Biochemist: Which surface does this nanobody cover on the CMP/dCMP-type deaminase domain-containing protein from Lithohypha guttulata?

Target: MTDPIKLHPPTIFLQALLDCITDDITPLSAPAMNEKGTKLFGAAVLLKSDLSLVLAGTNHESASPLNHGETWTVSQFFNLPVEIRPNPKDCLFLSTHEPCSLCINAIVWSGFDNFVYVWDYAETDKLFGISGDLEVWRDCFYHGPEHDYGHNLTDVGTMNGEIAKDGSAHKVELYKRINPKFVARSIQEILDAVPSAEREQWETKLQKVKTDYGRLSPTFCQRTGVTQ

Starting nanobody: QVQLVESGGGLVQAGGSLTLSCVASGRTSIIRVMGWFRQAPGKEREFVAAIRWIDGLTNYADSVKGRFTISRDDAKNTVYLQMNSLKPEETAVYYCAASKYGLVYPEEEKYKYWGQGTQVTVSS

Predicted structure:
């Protein structure tokens, strides 16, 4: 099982991910956003070996509420001819927004052992006004602290708060981001691995790509003050 | 920008052989796959063969398997198509194409960069 943060030098990795968002995901999400006000949840599959693109996708929720960016992209991956389809274990999965419980299972069940995301659940709610993923974790999976027998899924806190098992305010993991089936990393974790001498310029590059992609959302523009 | 220039086209007798070359220049670091397509008069352009740059993995159209060989020279940024046992129906303009995708896709929409084409004529 591969930890994405260790696959390539952080600057090489960041450049590939940022280029993918700009060149491959944005052109898909921009038309979809205009068409039915979809959520601009993009995804891509890249090869672990050289970070080359396998395919990219965005959500298609007008046709089905199950067609999230991640689930749609997984479906298209398996529509590839068998002769050219890579093994999911040789692929890196990129999602613009931290995958929901549905999408995590689609990724894992399909044989991918990793994903990288740009905005986590709290950021998705705060900046894009979309909280459904967190609500499902909280309302459908959370058992409360008294039922925690070593399962992180029972330590769920509120969307805008952090609750530890002892009742103190802490961040609580809604699922295990590092586990025997997969490793999930935020793009910020990759940025944090960049040598300190270069980090500021890469922070600027990351923020520019996030702003340009987020600008596709009227809600993002309203909440951040960015002109659309 | 990526520029692709084909060479090696010409007239050949049925059953004969011909080698096409394609040289890539410009921003070649973004190229992951190179391939060949062909278009006969009045027909749609069709996939012939592709090769992945990093490891040499190939894909061939069924109609050319066993007769055509795609290869690469990494040092020269060049891809070759060796065509053996040529048939008259393989008369076409052959186009070199390049893709940023890491798969040897047969669909032409996956290839962003194209050469101008080179004519291959197979006489009976």
């Amino acid at each position: 099982m591969t930890d994405p943060i260790k696959l390539h030098p952080p600057t090489i990795f960041l450049q590939a991910l940022l280029d993918c968002i700009t060149d491959d995901i944005t052109p898909l999400s921009a038309p979809a956003m205009n068409e039915k006000g979809t959520k601009l949840f993009g995804a891509a599959v890249l090869l672990k070996s050289d970070l080359s693109l396998v395919l990219a996708g965005t959500n298609h929720e007008s046709a089905s509420p199950l067609n999230h960016g991640e689930t749609w992209t997984v479906s298209q991956f398996f529509n590839l001819p068998v002769e050219i389809r890579p093994n999911p274990k040789d692929c890196l999965f990129l999602s613009t927004h931290e995958p929901c419980s549905l999408c995590i299972n689609a990724i894992v069940w399909s044989g991918f052992d990793n994903f990288v995301y740009v905005w986590d659940y709290a950021e998705t709610d705060k900046l894009f006004g979309i909280s459904g993923d967190l609500e499902v974790w909280r309302d459908c999976f959370y058992h409360g602290p008294e039922h925690d027998y070593g399962h992180n899924l029972t330590d769920v806190g509120t969307m805008n708060g952090e609750i530890a098992k002892d009742g103190s305010a802490h961040k609580v993991e809604l699922y295990k981001r590092i586990n025997p089936k997969f490793v999930a990393r935020s793009i910020q974790e990759i940025l944090d691995a960049v040598p300190s001498a270069e980090r500021e310029q890469w922070e600027t590059k990351l923020q520019k790509v996030k702003t340009d992609y987020g600008r596709l959302s009227p809600t993002f523009c309203q909440r951040t003050g960015v002109t659309q | 920008q990526v520029q692709l220039v084909e060479s090696g086209g010409g007239l050949v007798q049925a059953g004969g052989s011909l080698t096409l070359s394609c040289v890539a220049s410009g921003r070649t670091s973004i190229i992951r796959v190179m391939g060949w397509f062909r278009q006969a008069p009045g027909k749609e352009r069709e996939f012939v063969a592709a090769i992945r740059w990093i490891d040499g993995l190939t894909n061939y159209a069924d109609s050319v398997k066993g007769r055509f060989t795609i290869s690469r020279d990494d040092a020269k940024n060049t891809v070759y198509l060796q065509m053996n046992s040529l048939k008259p129906e393989e008369t076409a303009v052959y186009y070199c194409a390049a893709s940023k995708y890491g798969l040897v896709y047969p669909e032409e929409e996956k290839y962003k960069y194209w050469g101008q084409g080179t004519q291959v004529t197979v006489s009976s």

Structural biologist: It covers a patch running from the target's helical Asp23 and Asp24, across strand residues Leu47, Val54 and Leu55 and the intervening loop, to another loop bearing Leu80, Ile84 and Pro86. Nanobody numbering is sequential. All structures and binding effects here are computed, not measured. Each design is compared with the template, the best so far.

Biochemist: What happens with asparagine in place of the binder's Arg32, in CDR1?

Structural biologist: Predicted binding hardly changes. Arginine forms a salt bridge with target Asp50 and rests against target Ser52, while asparagine only grazes them. Binder Leu103 also loses target Leu80. The salt bridge seems dispensable, and the template stays.

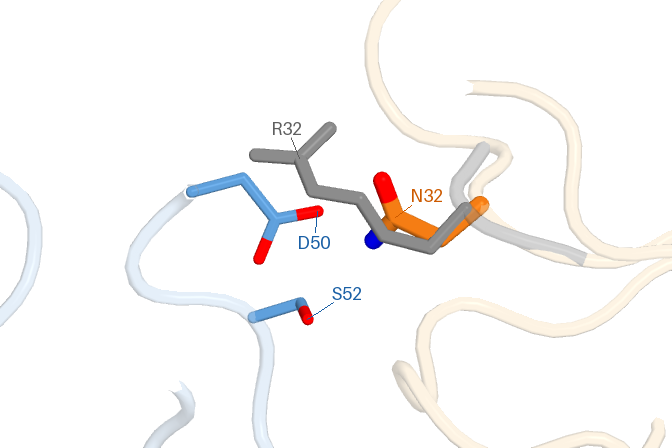
Asparagine in place of Arg32 near target Asp50 and Ser52, with the old side chain gray, the new orange and target residues blue. Here and below, any dashes link polar atoms that lie close in one sampled model; the discussion ignores those that don't recur across predictions.

Biochemist: And glycine in place of Tyr105, in CDR3?

Structural biologist: That is predicted to impair binding severely. Tyrosine hydrogen-bonds to the target's Val54 backbone and lies against its Leu80 and Ile84. With glycine, which has no side chain to offer, the nanobody cannot be reliably placed.

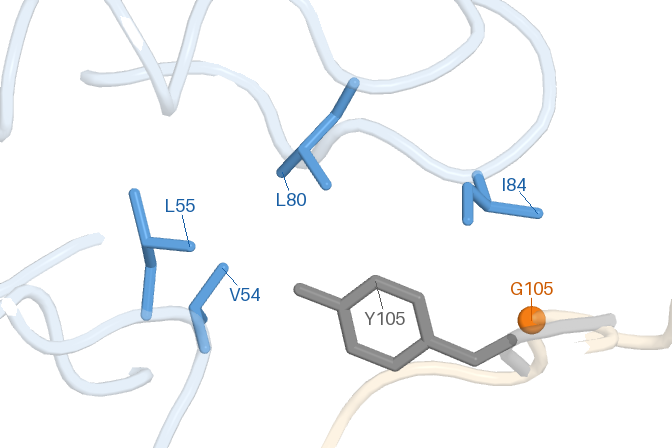
Glycine in place of Tyr105, with target Val54, Leu55, Leu80 and Ile84.

Biochemist: What about asparagine in place of Tyr101, also in CDR3?

Structural biologist: It is predicted to impair binding greatly. The ring sits against target Leu53, which the smaller amide only skims. Binder Lys100 gains a salt bridge to target Asp23, apparently too little to offset the lost hydrophobic contact.

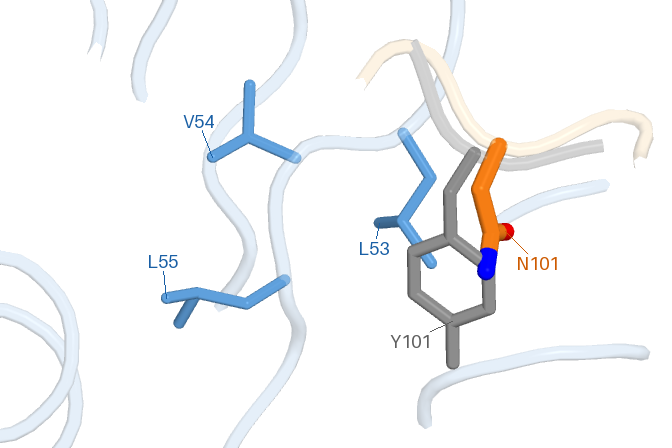
Asparagine in place of Tyr101, with target Leu53, Val54 and Leu55.

Biochemist: Tyrosine in place of CDR3's Pro106?

Structural biologist: The mutation is predicted to impair binding sharply. Proline merely brushes target Ile84, yet with tyrosine no dependable arrangement emerges. So faint a contact cannot explain that; perhaps the ring crowds the loop.

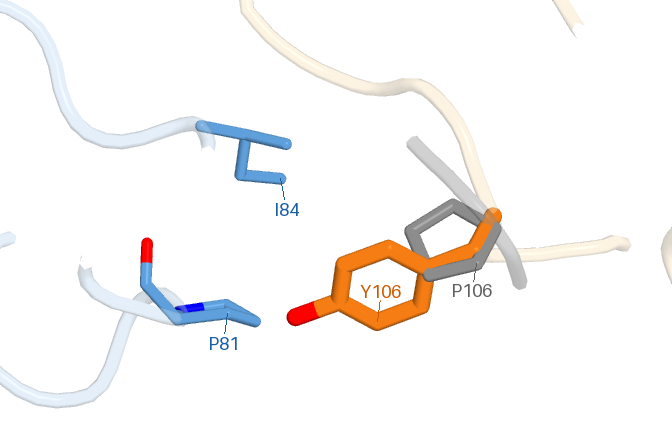
Tyrosine in place of Pro106, laid onto the earlier design's pose, with target Pro81 and Ile84.

Biochemist: How does proline in place of Val104 fare?

Structural biologist: It is predicted to improve binding, and this design becomes the template. Both residues lean on target Ile84, while binder Tyr105 loses its contact there. The contacts don't account for the gain, though proline may stiffen CDR3 in a suitable shape.

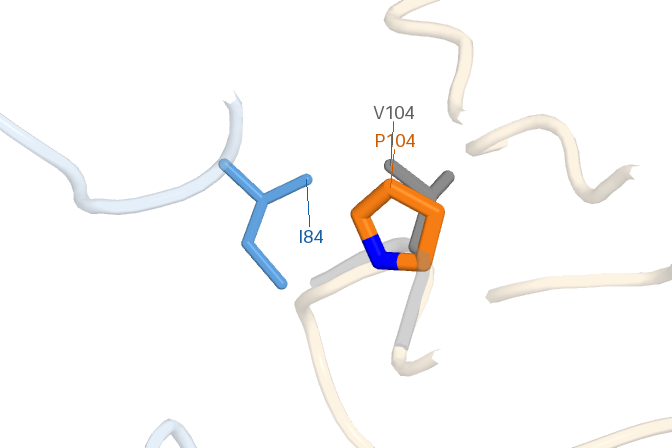
Proline in place of Val104, with target Ile84.

Biochemist: And lysine in place of Arg32 together with valine in place of Leu103?

Structural biologist: Together they are predicted to improve binding, so both join Pro104 in the template. Lysine keeps target Ser52 but lacks the Asp50 salt bridge. Valine retains the target's Val54 and Pro86 and trades Leu80 for Ile84, while binder Arg52 newly meets target Leu47. The shorter side chain may fit this hydrophobic patch better, but neither mutation can be credited alone.

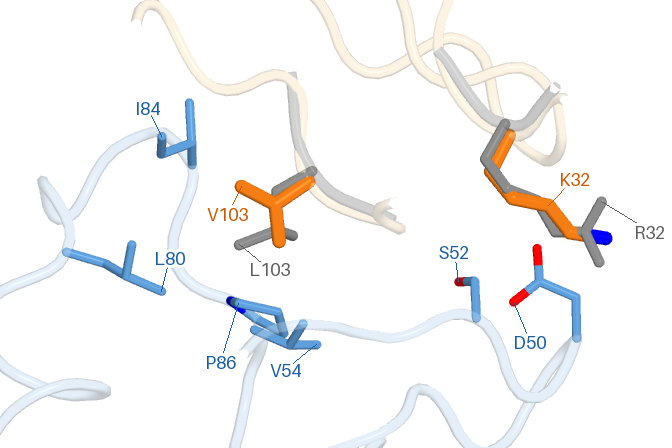
Lysine in place of Arg32 and valine in place of Leu103, with target Asp50, Ser52, Val54, Leu80, Ile84 and Pro86.

Biochemist: What does phenylalanine in place of Leu57 do in CDR2?

Structural biologist: It leaves predicted binding about level, so leucine stays. Leucine hardly reaches the target's Glu83 and Ile84. The larger ring settles against Ile84, but binder Pro104 loses that contact, so the changes may cancel.

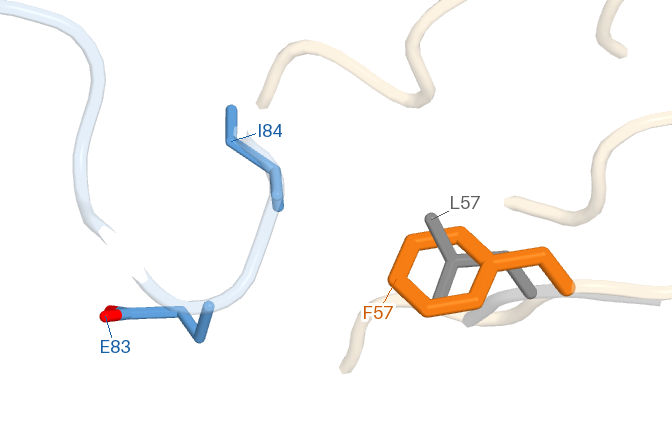
Phenylalanine in place of Leu57, with target Glu83 and Ile84.

Biochemist: Aspartate in place of Tyr105?

Structural biologist: This design is predicted to impair binding heavily. The hydrogen bond to target Val54 disappears, and aspartate only grazes the target's Leu80 and Ile84. A short, charged side chain probably suits these greasy neighbours poorly.

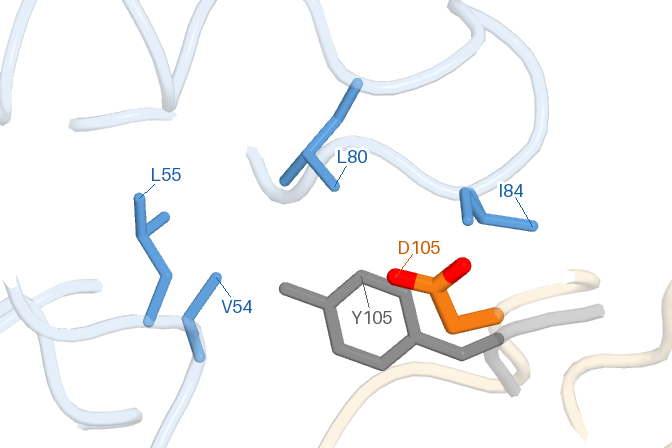
Aspartate in place of Tyr105, with target Val54, Leu55, Leu80 and Ile84.

Biochemist: What about glutamine in place of the binder's Ile54, in CDR2?

Structural biologist: No real change in binding is predicted. Isoleucine nestles against the target's Ser49 and Asp50, whereas glutamine hydrogen-bonds to Ser49, and binder Arg52 loses target Leu47. It looks like an even trade, and the template stands.

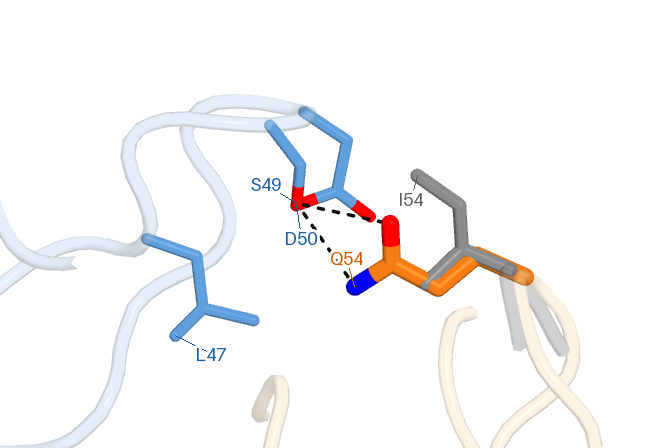
Glutamine in place of Ile54, with target Leu47, Ser49 and Asp50.

Biochemist: And arginine in place of Tyr105?

Structural biologist: Arginine is predicted to impair binding substantially. It keeps both the hydrogen bond to target Val54 and the contact with target Leu80, so those don't explain the loss. A flexible, charged chain may be a poor substitute for a rigid ring.

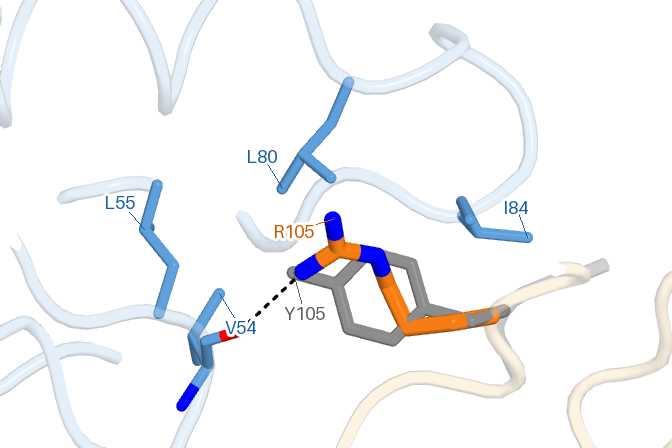
Arginine in place of Tyr105, with target Val54, Leu55, Leu80 and Ile84.

Biochemist: How about aspartate in place of Tyr101?

Structural biologist: It is predicted to impair binding. Like asparagine, it makes only glancing contact with the target's Ser52 and Leu53, suggesting that a small polar group cannot cover the leucine as the ring does.

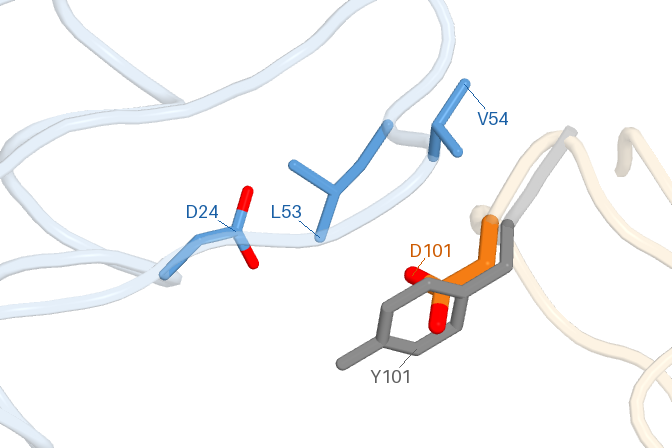
Aspartate in place of Tyr101, with target Asp24, Leu53 and Val54.

Biochemist: Alanine in place of Tyr105?

Structural biologist: That mutation is predicted to impair binding drastically. Alanine gives up the target's Val54 and Leu80, leaving a faint touch on Ile84. A methyl group is nonpolar, but presumably too small, and it cannot hydrogen-bond.

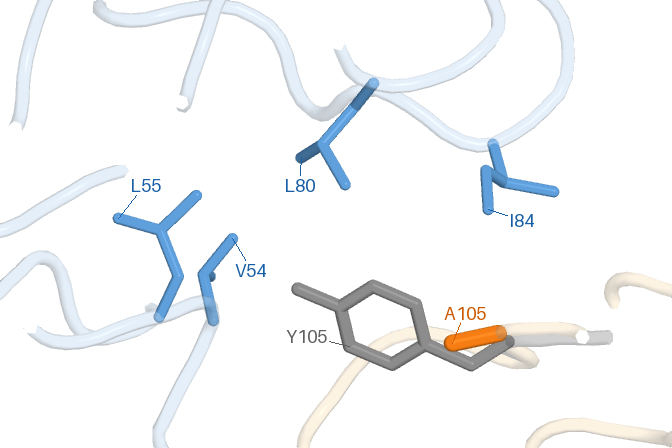
Alanine in place of Tyr105, with target Val54, Leu55, Leu80 and Ile84.

Biochemist: What follows from tryptophan in place of CDR3's Lys100?

Structural biologist: The swap is predicted to impair binding strongly. Lysine's salt bridge with target Asp24 goes, and tryptophan only skims that residue and the target's Ser52 and Leu53. This acidic spot appears to prefer positive charge to bulk.

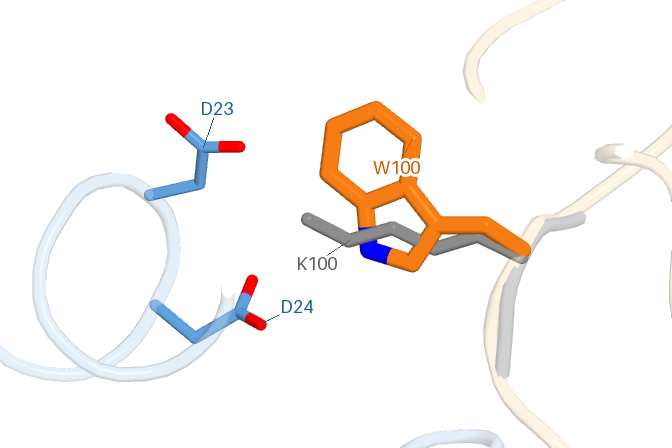
Tryptophan in place of Lys100, with target Asp23 and Asp24.

Biochemist: And methionine in place of Pro106?

Structural biologist: Predicted binding is essentially unchanged, so proline remains. Its light touch on target Ile84 gives way to no lasting contact. Proline itself thus seems unnecessary, and flexible methionine may fit where tyrosine, in an earlier template, does not.

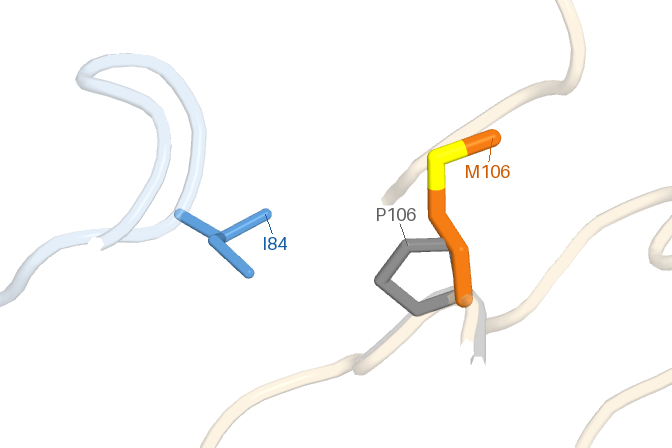
Methionine in place of Pro106, with target Ile84.

Biochemist: Glutamine in place of Tyr105?

Structural biologist: Glutamine is predicted to impair binding considerably. It still meets target Leu80 but loses the hydrogen bond to target Val54. Since arginine keeps that bond and also fares badly, the ring itself probably matters.

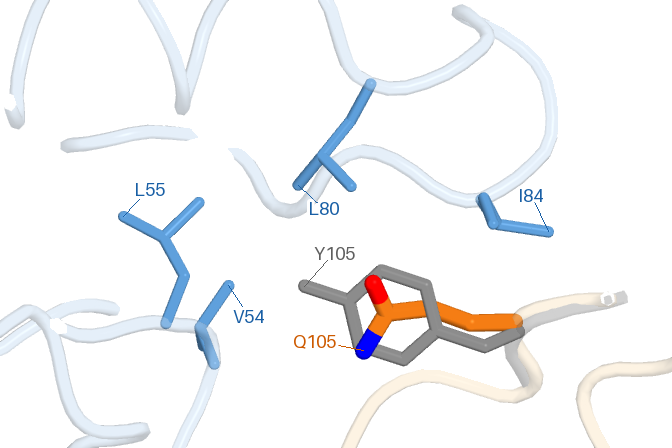
Glutamine in place of Tyr105, with target Val54, Leu55, Leu80 and Ile84.

Biochemist: What about asparagine in place of the binder's Ile54?

Structural biologist: The prediction for binding stays much the same, and isoleucine is kept. A hydrogen bond to target Asp50 replaces the snug contact with the target's Ser49 and Asp50. This polar loop seems to accept either kind of partner.

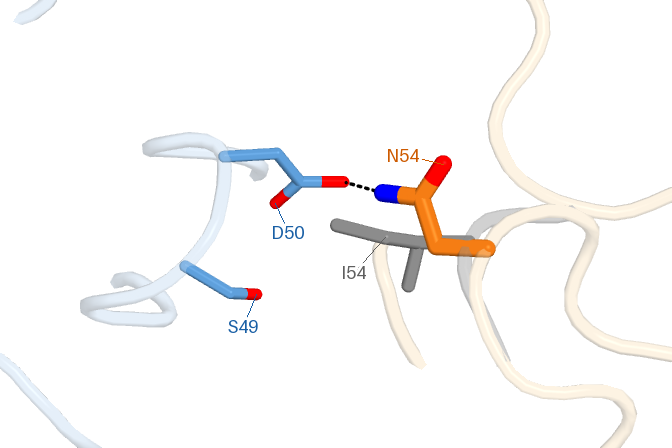
Asparagine in place of Ile54, with target Ser49 and Asp50.

Biochemist: Which design is best overall?

Structural biologist: The template carrying Lys32, Val103 and Pro104. Its interface is confidently modelled, and its mutations together are predicted to improve binding greatly over the start.

Final nanobody: QVQLVESGGGLVQAGGSLTLSCVASGRTSIIKVMGWFRQAPGKEREFVAAIRWIDGLTNYADSVKGRFTISRDDAKNTVYLQMNSLKPEETAVYYCAASKYGVPYPEEEKYKYWGQGTQVTVSS

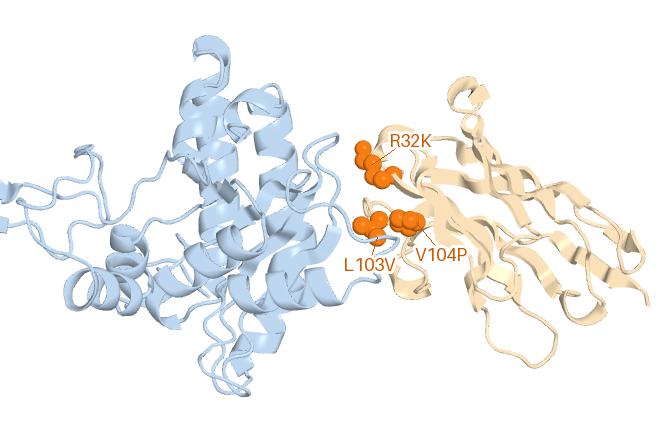
The whole final complex, with the target pale blue, the binder pale orange and side chains that differ from the start as orange spheres.

Biochemist: So what does this target want from a binder?

Structural biologist: The predictions favor an interface carried by CDR3. They favor positively charged Lys100 facing target Asp24, and the ring of Tyr101 over target Leu53, whose backbone hydrogen-bonds with that of binder Gly102. Compact, nonpolar Val103 and Pro104 suit the patch formed by the target's Val54, Ile84 and Pro86, although valine's benefit is seen only alongside Lys32. Tyr105 supplies both a ring against target Leu80 and a hydrogen bond to the Val54 backbone, and no replacement tried comes close.

Binder positions 32, 54 and 57 appear more forgiving, and a new hydrogen bond or contact there need not bring a gain. The predictions argue against tryptophan at 100, small polar residues at 101, giving up tyrosine at 105 and introducing it at 106.